# A nanobody on the helices and strand of an SCP2 domain

The surface covered by this nanobody combined a largely hydrophobic helical face with a neighbouring strand and several charged side chains. It belonged to an SCP2 domain-containing protein from Alcaligenaceae. All structures were predicted, and every verdict on binding was computed from those models rather than measured.

Target sequence: MIDIQESLAQLPERFNKKLYFVQHAKRLNTRFLLVSGDASYRIQILEGKVAAVQTGPFIMGEWDFCIRADEDTWQIFWSPAPPPGYHDVMALSKARRMSIQGNIYPFMSNLLYFKELLSTVRHPGATK

Starting nanobody: QVQLQESGGGVVGPGGSLRLACAFSGRIDRRFIMAWFRQTPGEERDFVAAINWSGSRISYGDFVEGRFTITRDNAKNTVNLQMNFLKPEDTADYYCAAVGNDPGWGIDFYWGQGTQVTVSS

Co-folded model of the target and the binder:
């Protein structure tokens, strides 16, 4: 199991080094929620970089879309070798284990970017 | 419940043009966004273009660089992708997608079978 809050807090350091993805998303400016059970995290992206990660709850928050699942689903998704159907956010959404809600244009238009962003959590320094 | 069928793929030389069509059926309403994605072997599907019901909101992947145009005809239940100035890197399977809004779980993606586009000299 990973510490989700701590792993997400490391995204600016770990993801912003992936220059291919940052440079190819220079027009991407969005905020989204990642929801894990009762916990929520707002991730702000400015010009393709993760600029902030904030822990909820959010009473009057602004965000474009949210990606929602229970914690067990996120833990399996972020495991080193997820089973078939758990390795891909679109497969989880089809199986109704994960939902994407709100203004999906930033997500849909940058699908590979967000897949790489989320996968960056999976390897937070090979911890045990 | 939602069915999608692509057509119009084929082989073309660099700089050429192709027009892809997607016929859709089932319960498609005003909440559905129609989109195109593409996939090369060994890679994940990548976004090409999307258009909302009215056509008022259109979006393209950065690699499109003004070369492709998405259009939608709600009376004929079709969405089209006009592809101009094709390059070898545009070679891929092209998939039509319908993106519906489920009130309980949010967004669902429905996929077609794909149509192959090959750009070769």
């Amino acid at each position: 199991m990973i510490d989700i809050q701590e792993s997400l807090a490391q995204l600016p350091e770990r993801f912003n080094k992936k220059l291919y993805f940052v440079q190819h998303a220079k027009r991407l400016n969005t905020r989204f929620l990642l929801v894990s059970g009762d916990a929520s995290y707002r991730i702000q992206i400015l010009e393709g970089k993760v600029a902030a990660v904030q822990t909820g709850p959010f009473i009057m928050g602004e965000w474009d879309f949210c990606i929602r699942a229970d914690e067990d689903t996120w833990q399996i998704f972020w495991s080193p070798a997820p089973p078939p159907g758990y390795h891909d956010v679109m497969a989880l959404s089809k199986a109704r284990r994960m939902s994407i809600q709100g203004n999906i244009y930033p997500f849909m238009s940058n699908l590979l970017y967000f897949k790489e962003l989320l996968s960056t959590v999976r390897h937070p320094g090979a911890t045990k | 419940q939602v069915q999608l069928q692509e057509s119009g793929g084929g082989v073309v030389g660099p700089g050429g043009s192709l027009r892809l069509a997607c016929a859709f059926s089932g319960r498609i309403d005003r909440r559905f966004i129609m989109a195109w994605f593409r996939q090369t072997p060994g890679e994940e599907r990548d976004f090409v273009a999307a258009i909302n019901w009215s056509g008022s909101r259109i979006s393209y992947g950065d690699f499109v660089e003004g070369r492709f145009t998405i259009t939608r005809d709600n009376a004929k239940n079709t969405v089209n992708l006009q592809m101009n100035f094709l390059k070898p890197e545009d070679t891929a399977d092209y998939y039509c997608a319908a993106v519906g809004n489920d009130p309980g779980w949010g967004i669902d993606f429905y996929w077609g079978q794909g149509t192959q586009v090959t750009v070769s000299s």

Numbering runs sequentially along each chain, not by an antibody scheme. At the start, binder Ile33, Phe47 and Ala50 lay against the target's helical Met108. In the binder's third variable loop, CDR3, Ile107 paired its backbone with the target's strand residue Ile100, while Phe109 rested on target Met90. Each candidate made changes to the nanobody and was compared with the baseline, the best design so far.

## CDR3 and the target's strand

The first candidate, Arg57→Lys with Gly106→Asp, came out ahead in the prediction. In CDR2, Lys57 still packed on target Tyr105 but lacked the arginine's hydrogen bond to target Asn103. In CDR3, Asp106 packed and hydrogen-bonded with target Ser99, whose hydroxyl suits a carboxylate; glycine had only grazed that strand. This may have offset contacts lost elsewhere, though neither change was tested alone. Both entered the baseline.

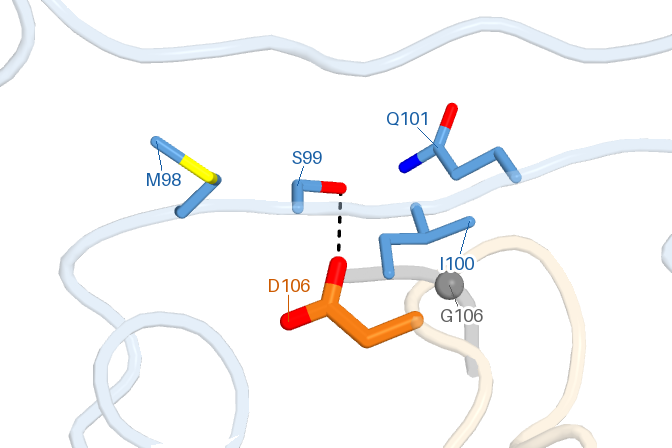
Gly106→Asp beside target Ser99, Ile100 and Gln101, with the old side chain gray, the new one orange and target residues blue. The close-ups each come from a single predicted structure, whose polar contacts are dashed; the text follows the consensus of the predictions, so the two can differ.

Ile107→Met with Asp108→Gln came out behind. Methionine kept the backbone pairing with target Ile100 and traded packing on target Gln101 for Phe107. Gln108 reached target Arg96, where aspartate had held no steady contact. Binder Glu44 also sat near target Asp88, a possible source of repulsion.

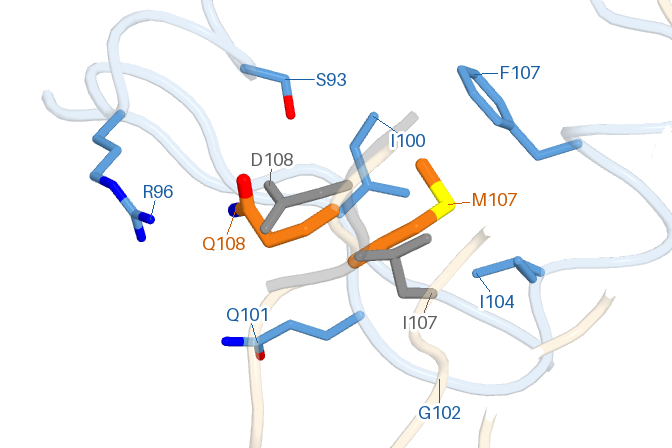
Ile107→Met and Asp108→Gln near target Arg96, Ile100 and Phe107.

Asp106→Met and Phe109→Trp fell far behind, with no reliable predicted pose. Methionine could not reproduce the aspartate's hydrogen bond to target Ser99, and tryptophan may have crowded the place phenylalanine occupied against target Met90 and Met108.

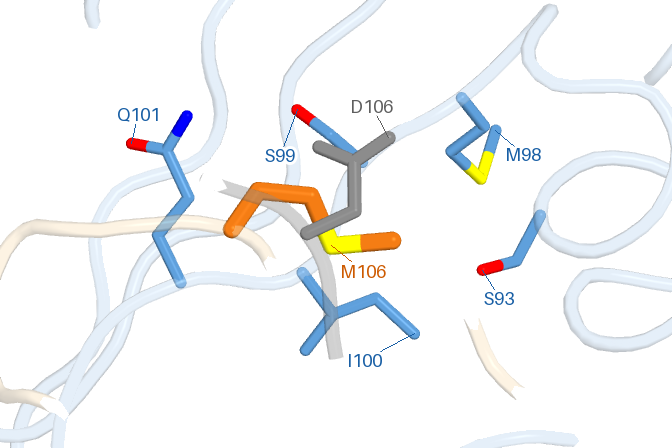
Asp106→Met beside target Ser99 and Ile100.

Combining Asn52→Leu, Gly104→His and Asp106→Arg also put the design far behind, its placement uncertain. The first two positions had only brushed target Tyr105 and Gln101, respectively. Arginine replaced a short acidic partner of target Ser99 with a long cation, perhaps unwelcome near target Arg96.

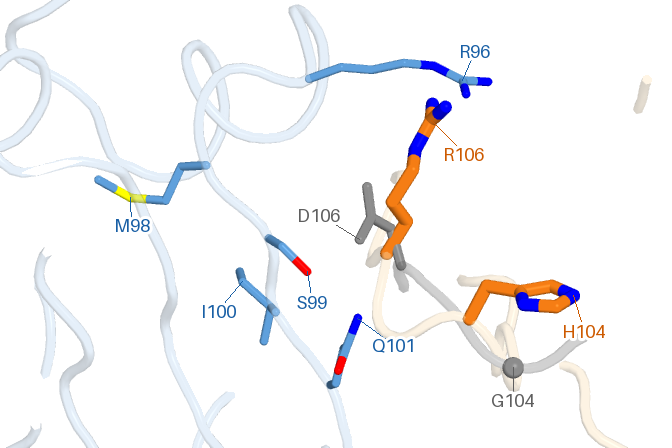
Asp106→Arg and Gly104→His laid onto the earlier pose, near target Arg96, Ser99 and Gln101.

With Asn52→Trp and Asp106→Tyr, the prediction was far behind and settled on no dependable complex. Large rings replaced small side chains beside target Tyr105 and Ser99. Limited room at binder position 106 would fit the methionine, arginine and tyrosine results, but each had companion changes.

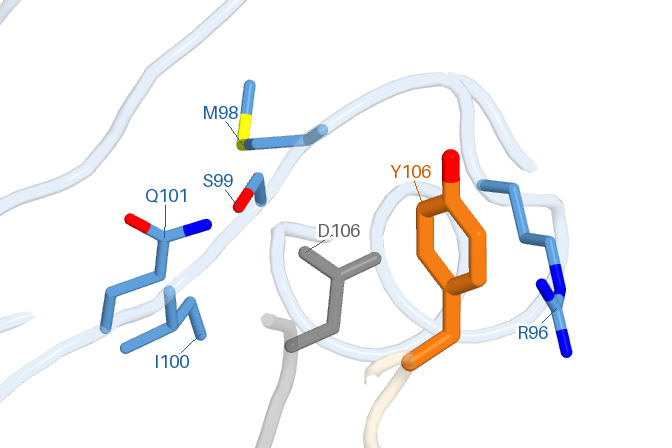
Asp106→Tyr laid onto the earlier pose, beside target Ser99 and Gln101.

## CDR2 and CDR3 around the helical face

Lys57→Arg, Trp105→Phe and Asp108→Gln together came out far behind, without a trustworthy pose. Lys57 had packed on target Tyr105, Trp105 had skimmed the target's strand, and Asp108 had lacked a steady partner. Those modest contacts did not explain so large a drop.

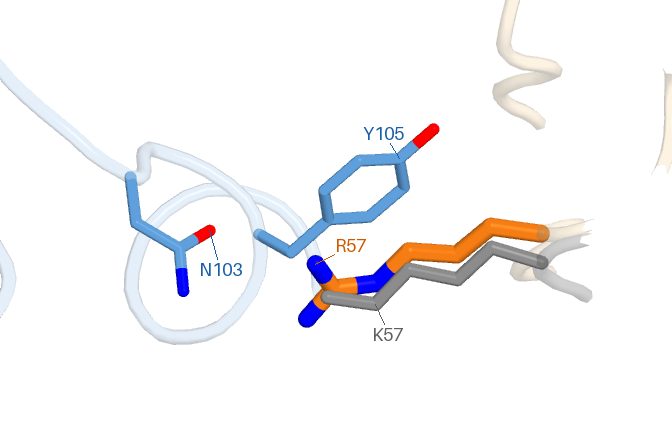
Lys57→Arg near target Asn103 and Tyr105.

Ala50→Gln with Ser59→Asp landed far behind and could not be placed with confidence. Alanine's methyl group had packed on target Met108, where a longer polar side chain plausibly fitted poorly. Aspartate added charge where serine had lightly touched target Tyr105 and Ser109.

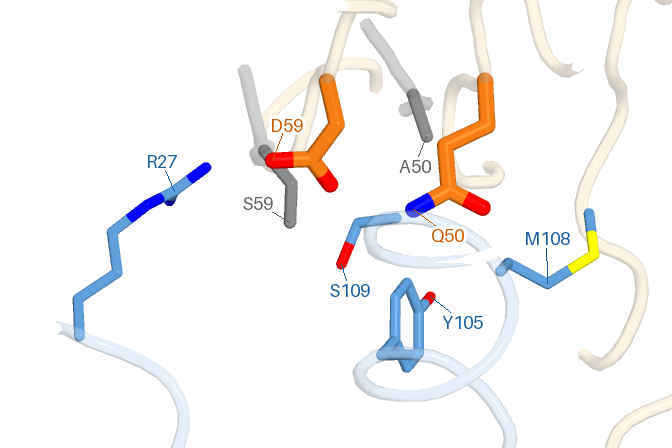
Ala50→Gln and Ser59→Asp facing target Tyr105, Met108 and Ser109.

The pair Ile51→Val and Phe109→Gly finished far behind, again with an unresolved pose. Ile51 had scarcely met target Tyr105, so the likelier cause was removal of the ring that covered target Met90 and Met108.

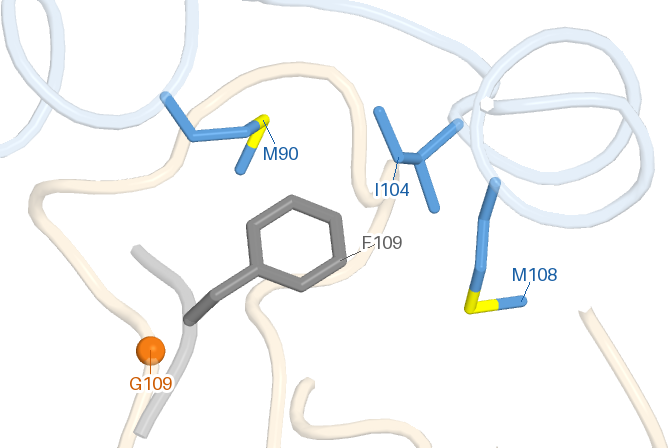
Phe109→Gly laid onto the earlier pose, near target Met90 and Met108.

Ile107→Ala and Phe109→Ala left the candidate far behind, with no credible docking. Alanine could in principle still pair its backbone with target Ile100, but two methyl groups could hardly replace the hydrophobic packing on target Ile100, Ile104, Met90 and Met108.

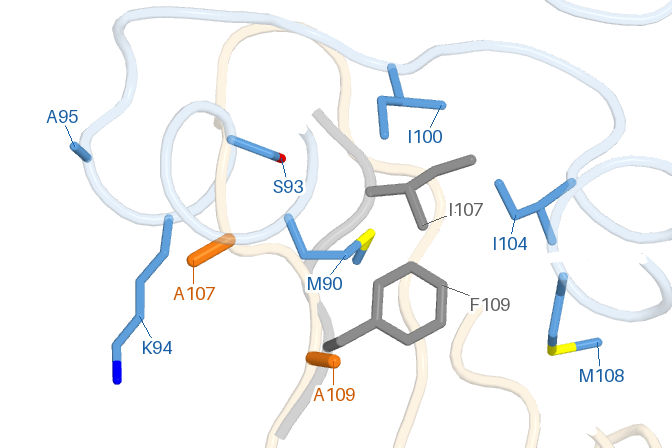
Ile107→Ala and Phe109→Ala laid onto the earlier pose, near target Met90, Ile100 and Ile104.

Lys57→Arg with Gly100→Leu came out ahead in the prediction. Arginine packed on target Tyr105 as lysine had, and neither residue at binder position 100 held a steady contact. Neighbouring binder Asn101, however, gained packing on target Ile104, so leucine may have reshaped the loop. Both changes were kept, although binder Asp62 lost a salt bridge to target Arg27 and binder Phe109 left target Met108.

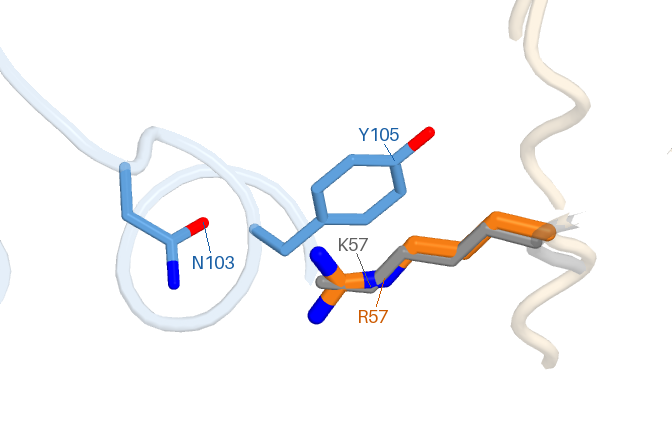
Lys57→Arg alongside target Tyr105 and Asn103.

Arg57→Trp and Asn101→Leu dropped far behind and yielded no convincing pose. The old side chains had lain against target Tyr105 and Ile104, respectively. Greasier replacements might seem suited to such partners, but their shape or the loss of polar groups may have counted against them.

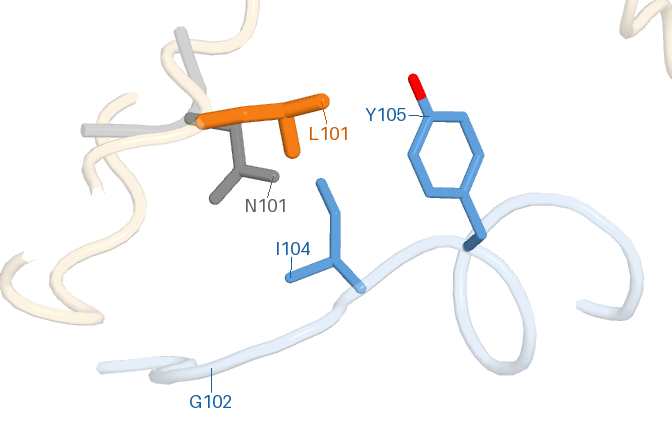
Asn101→Leu near target Gly102, Ile104 and Tyr105.

## The CDR3 tip and the rim of the site

Gly104→Thr, Trp105→Phe and Asp106→Gly moved ahead in the prediction and formed the next baseline. Thr104 made a backbone hydrogen bond with target Gln101, which glycine had only grazed. Phe105 packed on target Arg96, a favourable partner for an aromatic ring, whereas tryptophan had skimmed the strand. Gly106 surrendered the aspartate's hydrogen bonds to target Ser99 and Gln101, but its flexibility may have helped binder Ile107 regain a backbone hydrogen bond to target Ser93. Binder Asp62 also recovered its salt bridge.

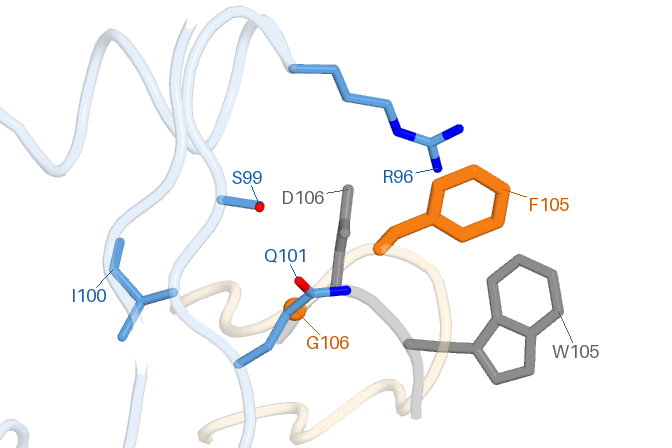
Asp106→Gly and Trp105→Phe near target Arg96, Ser99 and Gln101.

Ser59→Gln with Phe105→Tyr came out behind. Glutamine turned a light touch into packing on target Tyr105 and Ser109, with a hydrogen bond to the latter, and tyrosine kept the ring's contact with target Arg96. These richer contacts left the result unexplained.

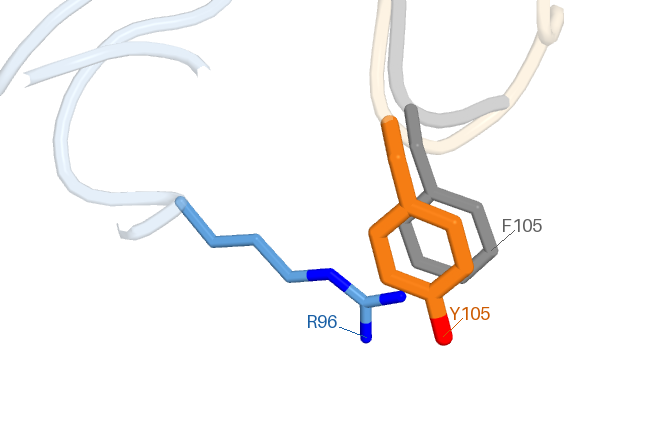
Phe105→Tyr beside target Arg96.

Asn101→Gln and Ile107→Leu came out far behind. Glutamine preserved asparagine's hydrogen bond to the backbone of target Gly102 and its packing on target Ile104, and leucine kept all of isoleucine's partners. However, binder Asp108 lost a salt bridge, and binder Phe109 a backbone hydrogen bond, both to target Lys94. The altered side-chain shapes may have shifted the loop.

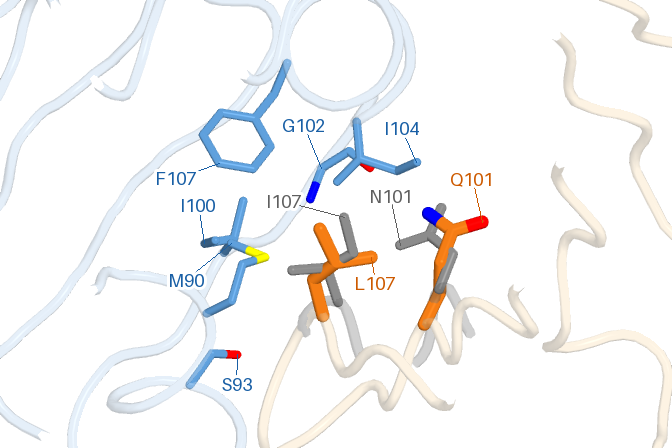
Ile107→Leu and Asn101→Gln near target Ile100, Gly102, Ile104 and Phe107.

After Arg57→Val and Tyr110→Pro, the design was far behind, its pose in doubt. Valine may have been too short to lie along target Tyr105 as arginine had. Tyr110 had hardly touched target Lys94, but proline could have distorted the backbone next to binder Phe109.

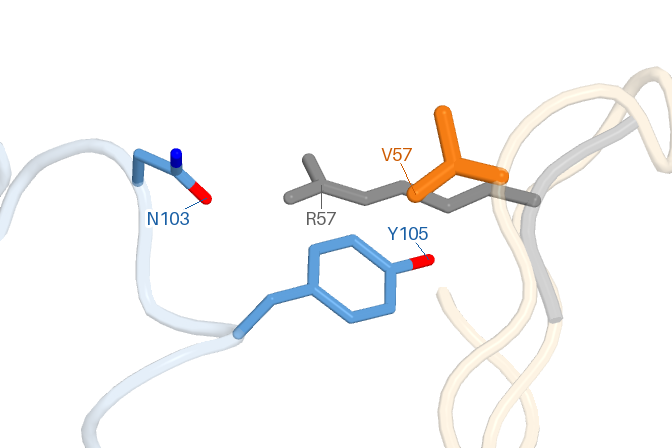
Arg57→Val near target Asn103 and Tyr105.

## CDR3 and the hydrophobic patch

Arg30→Ser, together with Asn101→Gln and Ile107→Leu, trailed far behind in the prediction. Position 30, in CDR1, had no steady target contact either way. Leucine again kept isoleucine's contacts, but glutamine no longer packed on target Ile104, and binder Thr104 lost its bond to target Gln101. The repeated pair was the natural suspect.

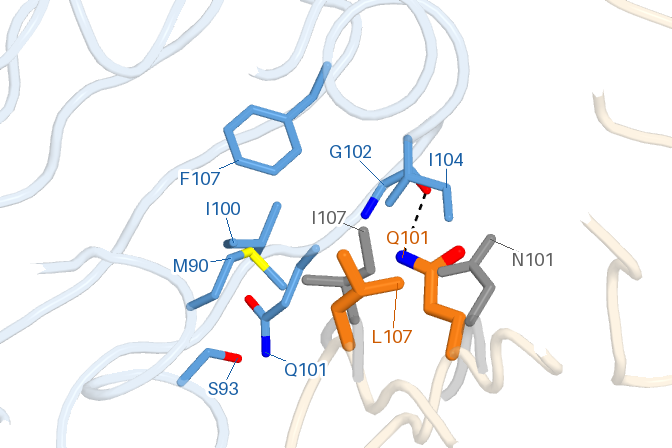
Ile107→Leu and Asn101→Gln among target Ile100, Gln101, Gly102 and Ile104.

Pro103→Thr with Phe109→Tyr ended far behind, with no secure placement. Proline had barely met target Gln101 but may have braced the loop. Tyrosine added a hydroxyl to the ring packed on target Met90, potentially costly in nonpolar surroundings.

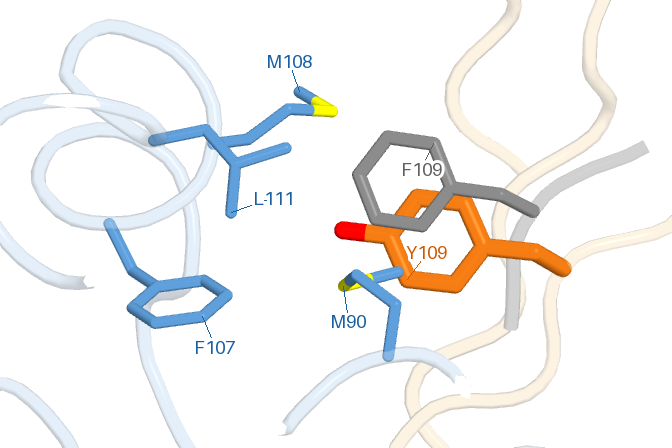
Phe109→Tyr near target Met90, Phe107, Met108 and Leu111.

Ile107→Met with Asp108→Gln came out ahead on this baseline and was kept. Methionine retained isoleucine's backbone bonds to target Ser93 and Ile100 and its packing on target Ile100, Ile104 and Phe107, while also reaching target Met90. Gln108 gave up the salt bridge to target Lys94 and found no steady partner. The same pair had fallen behind earlier without reaching Met90, suggesting that its value depended on the surrounding loop.

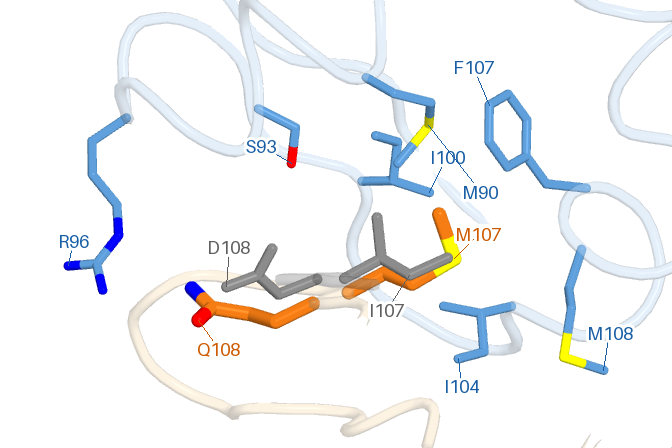
Ile107→Met and Asp108→Gln near target Met90, Ser93, Ile100 and Phe107.

## The assembled interface

That candidate was the best overall, far ahead of the start in the prediction and with a confidently modelled interface. It carried Gly100→Leu, Gly104→Thr, Trp105→Phe, Ile107→Met and Asp108→Gln; positions 57 and 106 had returned to their original residues.

Final nanobody: QVQLQESGGGVVGPGGSLRLACAFSGRIDRRFIMAWFRQTPGEERDFVAAINWSGSRISYGDFVEGRFTITRDNAKNTVNLQMNFLKPEDTADYYCAAVLNDPTFGMQFYWGQGTQVTVSS

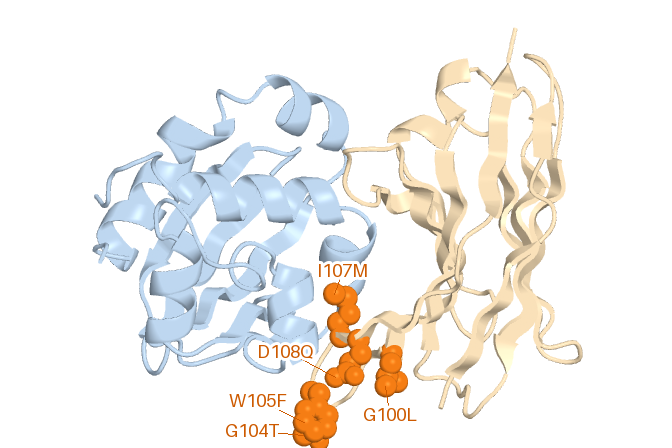
The final complex, target pale blue and binder pale orange, with side chains that differ from the start as orange spheres.

The predictions favoured hydrophobic coverage of target Met90, Ile100, Ile104 and Phe107 by a flexible methionine at binder position 107, anchored by backbone hydrogen bonds, with phenylalanine at 109 sharing Met90. Binder Ile33, Phe47, Ala50 and Val99 covered target Met108. Around this core, the favoured binder residues were a long basic side chain at 57 against target Tyr105, asparagine at 101 beside target Gly102 and Ile104, and phenylalanine at 105 against target Arg96. Binder Glu44 and Asp62 supplied salt bridges to target Lys115 and Arg27.

The predictions disfavoured candidates with bulky residues at binder position 106, any tested replacement of Phe109 or Asn101, alanine or leucine at 107, or glutamine at 50 with aspartate at 59. Because changes always came in groups, these preferences remained inferences, and they favoured a loop that fitted as a whole over simply adding contacts.